# Designing a minibinder against a universal stress protein

The target is the universal stress protein from Mesoaciditoga lauensis.

Target sequence: MYRKVLIAVDGSEISKTVFDRGMELAEKEGSQASVIAVVDTTSMYNFPAANEMSPTFLSAQAEISKQQENTLKAFIADLKKRLDYGFEERIKYGIPHREIISYAKEWDANLLVVGSYGKGGWISEFLFGTTSDKLLRLAKCDVLVVKCKGESE

Starting binder sequence: MKKDEIHFIVGKDKPIELDGQKVYRLKIYVLKDGKLVKIDLKDPEIYEKYKDDIESFIKYLKERDPDRPVLLDN

Folding the sequences together gives this model.
Amino acid sequence: MYRKVLIAVDGSEISKTVFDRGMELAEKEGSQASVIAVVDTTSMYNFPAANEMSPTFLSAQAEISKQQENTLKAFIADLKKRLDYGFEERIKYGIPHREIISYAKEWDANLLVVGSYGKGGWISEFLFGTTSDKLLRLAKCDVLVVKCKGESE
Amino acid sequence: MKKDEIHFIVGKDKPIELDGQKVYRLKIYVLKDGKLVKIDLKDPEIYEKYKDDIESFIKYLKERDPDRPVLLDN
């Protein structure tokens, strides 16, 4: 069925649920699993001329990106403790939806797992962040949409 | 008494089946005993149990892509 399952996480508590549901499916299918997270550098590359003139700005941006990478690495390390079924880890730098779609193609994923949430105890709604909305709309492979409970509940 | 957690797969790699028109193929699962289990939408009691979630997700798809039909592929 699904041989190669790619799970997109962003370091949020909500994305732990995304990971759990994607890995449950991967284990059931006997799939290869990969977890991808992206250090978002969109703001760094949108206005390069205005920002290239300052070494201090470039150094601050590199430190911010390094802190984000370290946070994502720690998050993924905690994910490894949640289950025994193995997965590959991939951390990319760039525009999140572009890097995830690019890696899905490169790795030949046939399922991409993304998150959505609804407000618990209220009318059921699917709410997407910008990245998950773009992944659902732009991915060429099948997409599993995991409904997560919102943190406000 | 207990409603199982529902999940959706939006299928994208199947050939276009409706007169060359692209469709969303929607597969619907519930979490049961730690595993995703495909639900039987032909069973009216099962459909009634989950219809609000199903209709909400279809509404989302239609709002984002109104020209693309949604096919329930269960």

None of these binders has been made or assayed, so all structures and binding effects are predictions.

## 1. Y60L

Problem: Binder Y60, in helix 1, becomes leucine. How does this mutant compare with the parent, the best design so far?

Solution: Predicted binding is about the same, and the parent is kept. Y60 rests against target L136, whereas L60 meets target F126. One hydrophobic contact seems to compensate for the other.

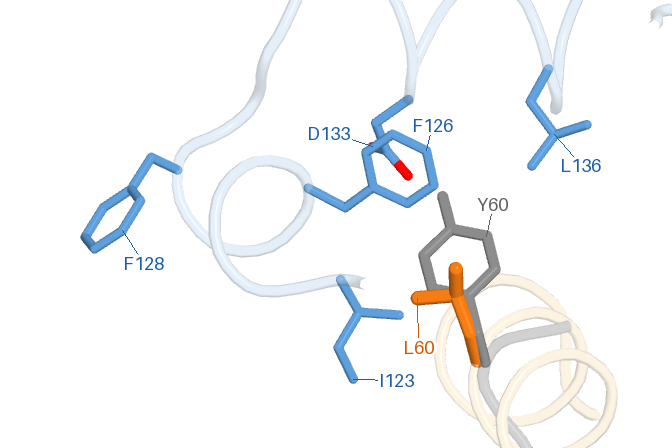
Y60L, with the old side chain in gray, the new one in orange, and target residues including F126 and L136 in blue. In every panel, a dashed line is a polar contact in that particular model; the discussion ignores those that don't recur across predictions.

## 2. H7P

Problem: What does H7P do in the binder's strand 1?

Solution: The predicted effect is negative, so H7 stays. Histidine lies against target R21 and V146, while proline touches target L144 instead. Binder F57 gains contacts, but hydrogen bonds from binder K12 and K27 to target A139 and Y2, respectively, disappear. Proline fits strands poorly and may distort this one.

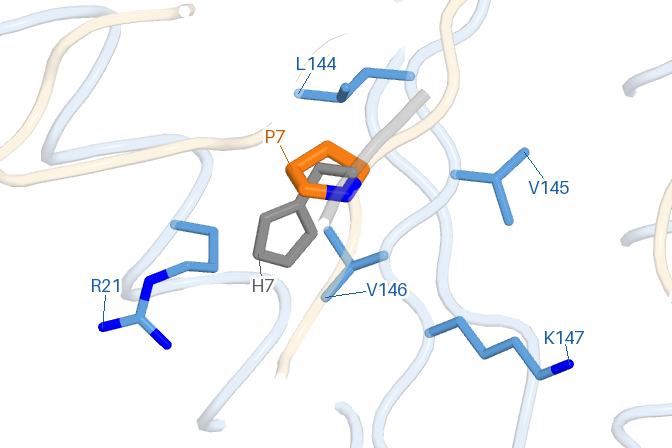
H7P near target R21, L144 and V146.

## 3. V10N

Problem: V10N puts an amide side chain into strand 1. What follows?

Solution: The mutant is expected to be a weaker binder and is dropped. Both residues touch target L136 and form a backbone hydrogen bond with target V143, but binder I9 and K27 now lose contact with target Y2. Polar asparagine probably suits these hydrophobic neighbors less well than valine, which also favors strand geometry.

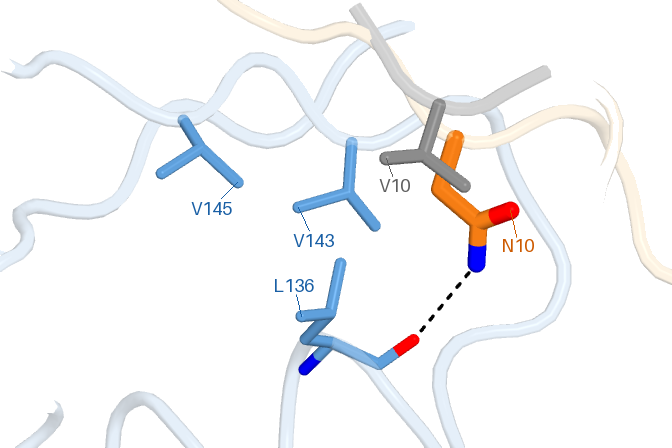
V10N beside target L136, V143 and V145.

## 4. R25Y

Problem: How does R25Y, in strand 2, affect the binder?

Solution: The predicted effect is neutral, and R25 remains. Arginine only grazes target D142, and tyrosine finds no lasting partner, so there is apparently little to lose.

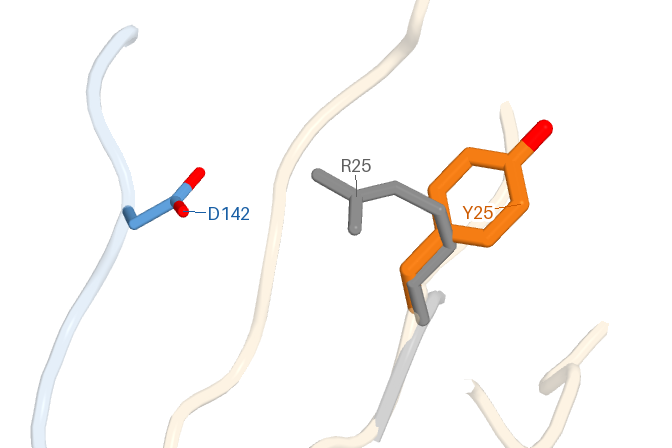
R25Y with target D142.

## 5. L31K

Problem: L31K adds a positive charge to strand 2. What is the result?

Solution: The predicted effect is positive, and this mutant becomes the parent. Like leucine, lysine lies against target R21, but it also forms a salt bridge with target E24. Its long hydrocarbon stem can preserve packing while its tip reaches the acid. That gain seems to outweigh both the nearby like charge of R21 and the loss of binder K27's bonds to target Y2 and D142.

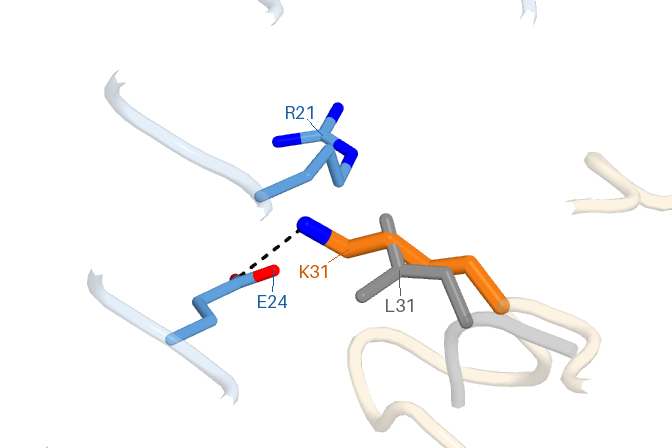
L31K beside target R21 and E24.

## 6. F57Y

Problem: F57Y adds a hydroxyl to a ring in helix 1. How does the mutant fare?

Solution: It is expected to be a weaker binder, so F57 is retained. In the parent, phenylalanine nestles against target F126, F128 and V145, of which tyrosine keeps only V145. Binder F8 also loses target F126. The hydroxyl is probably hard to accommodate in this nonpolar patch.

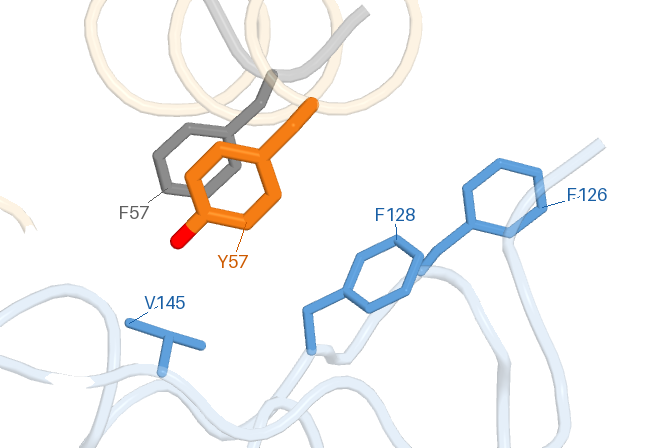
F57Y with target F126, F128 and V145.

## 7. D53S

Problem: What happens when D53S removes a negative charge from helix 1?

Solution: Predicted binding holds steady, and the parent stands. Aspartate forms a salt bridge with target K147, while serine merely brushes target F126. The bridge appears dispensable, as ion pairs competing with water often are.

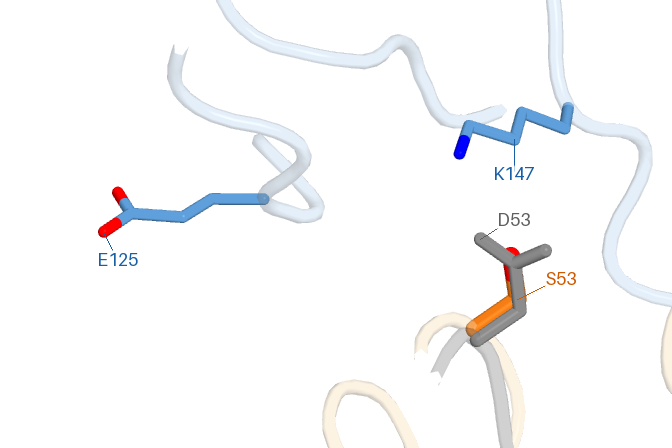
D53S near target E125 and K147.

## 8. Q21K, K31L, I46V and R64Y

Problem: This mutant combines Q21K in a loop, K31L in strand 2, and I46V and R64Y in helix 1. What is their joint effect?

Solution: The predicted effect is neutral, and none is carried forward. Binder positions 21 and 46 have no stable target contact before or after. L31 keeps target R21 but gives up the bridge to target E24, while Y64 trades a salt bridge with target D133 for packing against target R137. Other substitutions may offset the loss of K31, but their contributions cannot be separated.

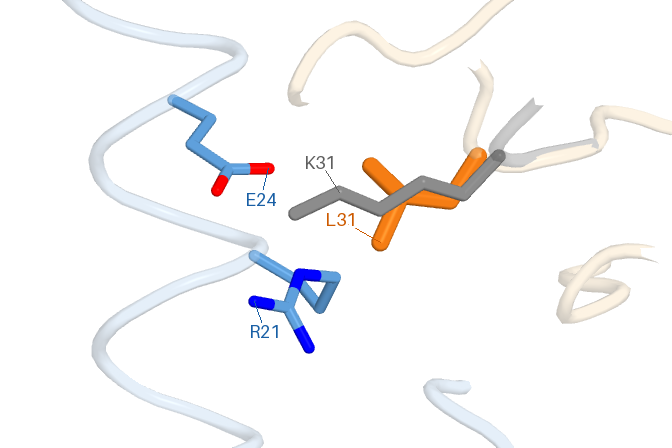
K31L beside target R21 and E24.

## 9. F8R

Problem: F8R exchanges an aromatic ring in strand 1 for a charged group. What is predicted?

Solution: The mutant is expected to be a much weaker binder and is dropped. F8 touches target F126 and pairs its backbone with target V145. The mutant cannot be placed reliably on the target, so its contacts are unknown. A charge among these hydrophobic residues plausibly disrupts the strand pairing.

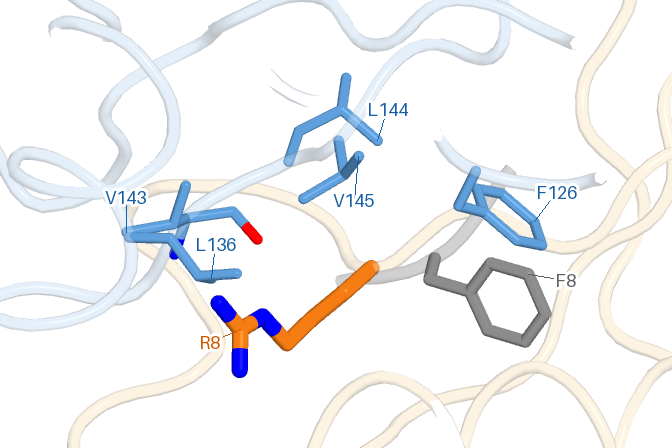
F8R, overlaid on the parent's pose, with target F126, L136 and V145.

## 10. D52K

Problem: D52K reverses a charge in helix 1. How does binding respond?

Solution: The predicted effect is positive, and K52 joins K31 in the parent. Neither aspartate nor lysine contacts the target consistently here, so the contacts do not explain the gain.

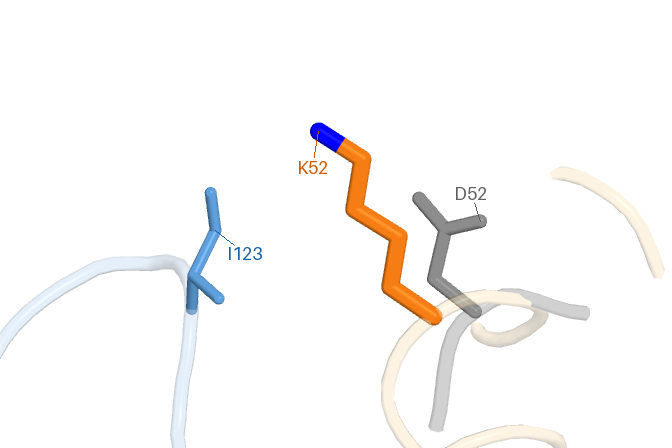
D52K with target I123.

## 11. E17V

Problem: What comes of E17V, which makes a binder loop residue hydrophobic?

Solution: A weaker binder is expected, and E17 stays. Neither side chain has a lasting target contact, leaving the loss unexplained.

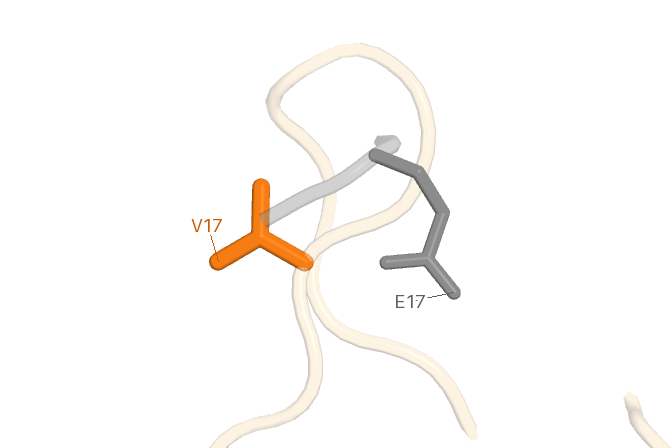
E17V, with the parent overlaid on the mutant's pose and no target residue close enough to draw.

## 12. I28M, D53E, R64M and P69R

Problem: I28M in strand 2, D53E and R64M in helix 1, and P69R in strand 4 arrive together. How does the mutant compare?

Solution: It is expected to be a stronger binder, and all four substitutions enter the parent. Binder positions 28 and 69 have no regular target partner in either form. E53 loses aspartate's bridge to target K147 and only skims target F126.

Binder R64 bridges to target D133 but also presses against the like-charged target R137, whereas M64 lies against target L136 and R137. Replacing repulsion with nonpolar packing may help, although no single substitution can be credited.

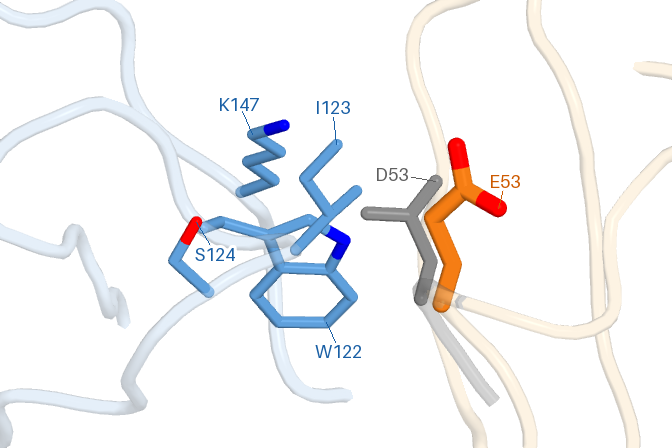
D53E near target W122, S124 and K147.

## 13. I6Y, K31D, S56L and M64W

Problem: What is the combined effect of I6Y in strand 1, K31D in strand 2, and S56L and M64W in helix 1?

Solution: The predicted effect is strongly negative, and the parent is kept. In the parent, I6 lightly touches target K147, S56 grazes target S124 and F126, K31 bridges to target E24, and M64 meets target L136 and R137. No dependable binding arrangement emerges for the mutant. Aspartate could repel target E24, and the three larger side chains could crowd the interface, but the cause is not isolated.

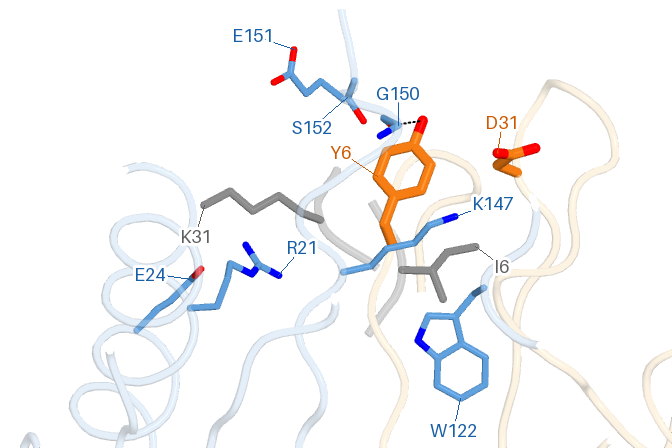
I6Y and K31D with target residues including R21, E24, W122 and K147.

## 14. D40N

Problem: D40N turns an acid into an amide in a binder loop. What follows?

Solution: Essentially no change in binding is predicted, and D40 remains. This fits a position where neither residue engages the target steadily.

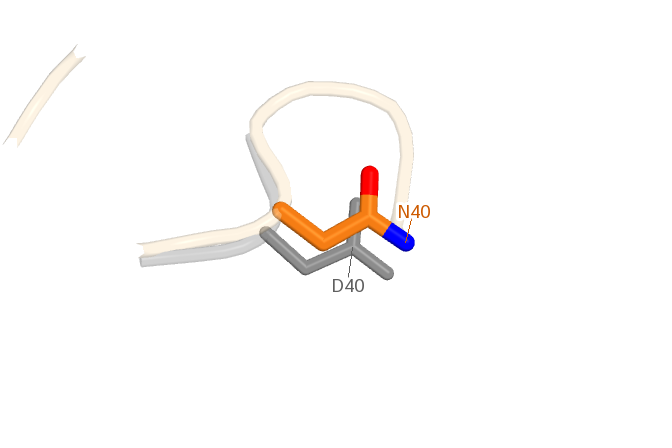
D40N, with no target residue near enough to show.

## 15. F57G

Problem: F57G removes a side chain from helix 1. How does the binder fare?

Solution: The predicted effect is negative, so F57 stays. Glycine keeps none of the ring's contacts with target F126, F128 and V145, and may also loosen the helix. Binder Y60 shifts from target F128 to I123, and binder Y29 loses target L25. Together with F57Y, this suggests that the patch favors a side chain both bulky and nonpolar.

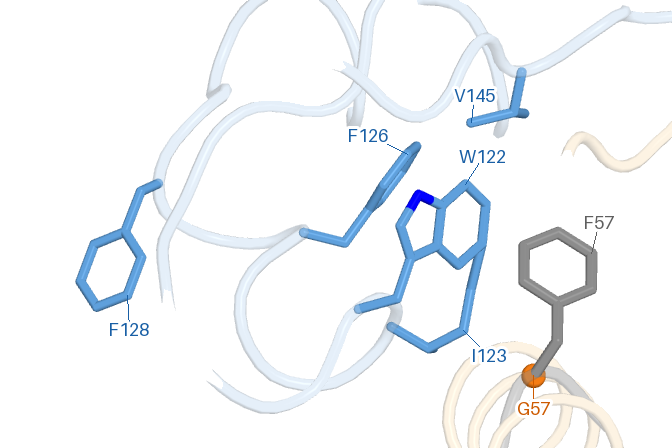
F57G near target F126, F128 and V145.

## 16. V10N, G11N, K12M and Y60V

Problem: V10N, G11N and K12M in strand 1 accompany Y60V in helix 1. What is the outcome?

Solution: A far weaker binder is expected, and all four are discarded. In the parent, V10 pairs with target V143, G11 brushes target D142, and K12 hydrogen-bonds to the backbone of target L136, R137 and A139. Binder Y60 touches target F128 and L136 and hydrogen-bonds to target D133.

The mutant's placement is too uncertain to assign contacts. Methionine cannot donate lysine's side-chain hydrogen bonds, and valine lacks tyrosine's reach. These changes may compound the predicted cost of V10N alone, though their shares are unknown.

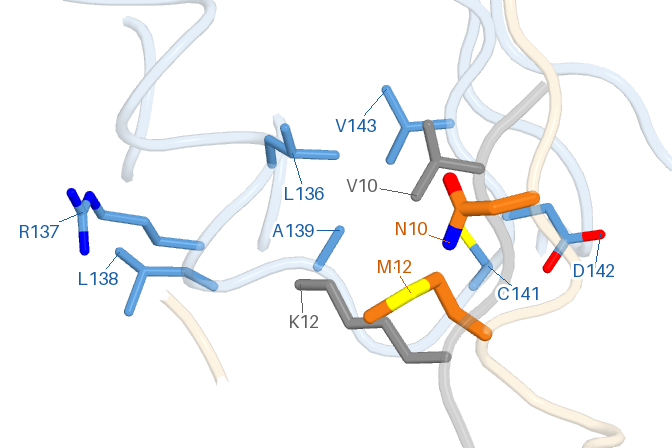
K12M and V10N with target L136, R137, A139 and V143.

## 17. I6N

Problem: What does the polar substitution I6N do in strand 1?

Solution: Its predicted effect is negative, and I6 is retained. Both residues make only glancing contact with target K147, so the contacts offer no explanation. Isoleucine's preference for strands may help hold this segment in shape.

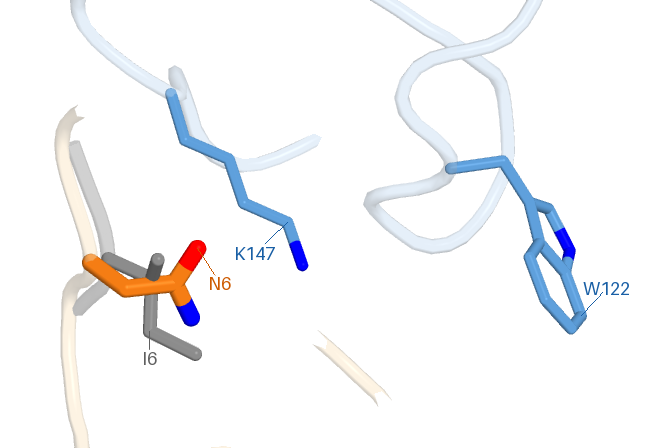
I6N near target W122 and K147.

## 18. V23A

Problem: V23A shortens a side chain in strand 2. How does binding respond?

Solution: The mutant is expected to bind about as well as the parent, which is kept. Neither valine nor alanine has a persistent target contact here.

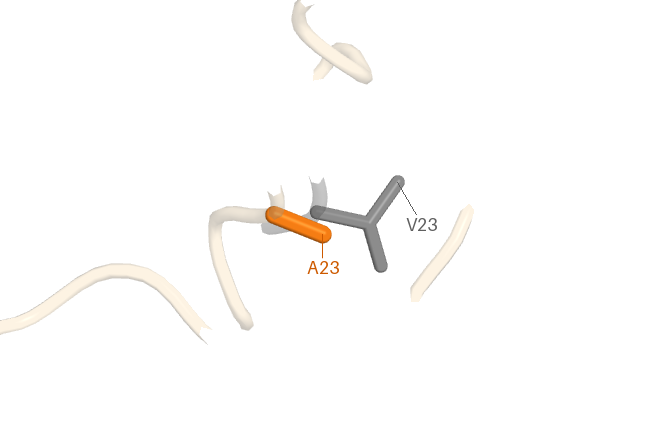
V23A, with no target residue within drawing range.

## 19. E17V

Problem: The loop substitution E17V recurs, now in the parent from mutant 12. What is its effect here?

Solution: The predicted effect is neutral, and E17 stays. Again, neither residue makes a stable target contact. The contacts do not explain the difference from mutant 11, which may reflect the changed parent or variability in the prediction.

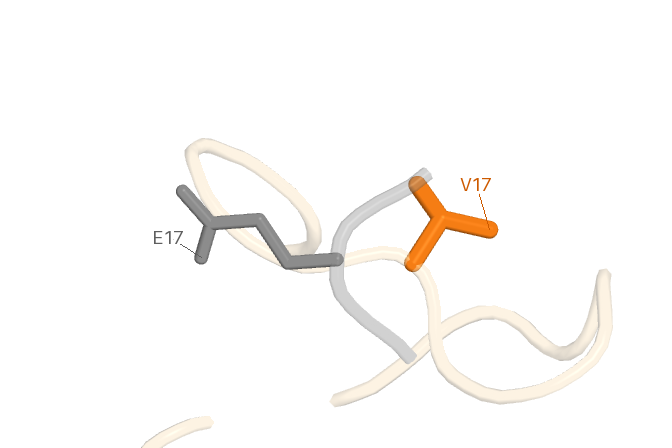
E17V, with the parent superimposed on the mutant's pose and no target residue near enough to show.

## The final design and the target's preferences

The best design overall is mutant 12, which carries I28M, L31K, D52K, D53E, R64M and P69R. It is expected to be a much stronger binder than the starting design, and its interface is modelled with confidence.

Final binder sequence: MKKDEIHFIVGKDKPIELDGQKVYRLKMYVKKDGKLVKIDLKDPEIYEKYKKEIESFIKYLKEMDPDRRVLLDN

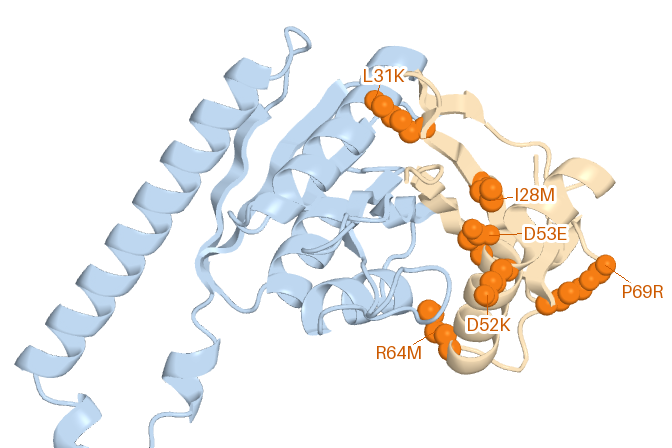
The final complex, with the target in pale blue, the binder in pale orange, and side chains that differ from the start as orange spheres.

The predictions favor a binder whose strand 1 pairs with the target's backbone, F8 with target V145 and V10 with target V143. Hydrophobic, strand-forming residues suit binder positions 6, 8 and 10. Alongside them, binder H7 lies against target R21, V146 and K147, binder I9 covers target Y2, D142 and L144, and binder K12 donates hydrogen bonds to the target backbone at L136, R137 and A139.

In helix 1, they favor phenylalanine at position 57, against target F126, F128 and V145. Binder position 60 accepts tyrosine or, in the starting design, leucine. Methionine at 64 fits against target L136 and R137, though its separate benefit is untested, and the salt bridge from position 53 appears optional. Elsewhere, binder Y29 and L36 rest on target L25, and lysine is favored at 31, where it reaches target E24. Lysine is also favored at 52, for no evident contact reason.

The predictions argue against proline at binder position 7, arginine at 8, asparagine at 6 or 10, and either adding a hydroxyl to the ring at 57 or removing that ring.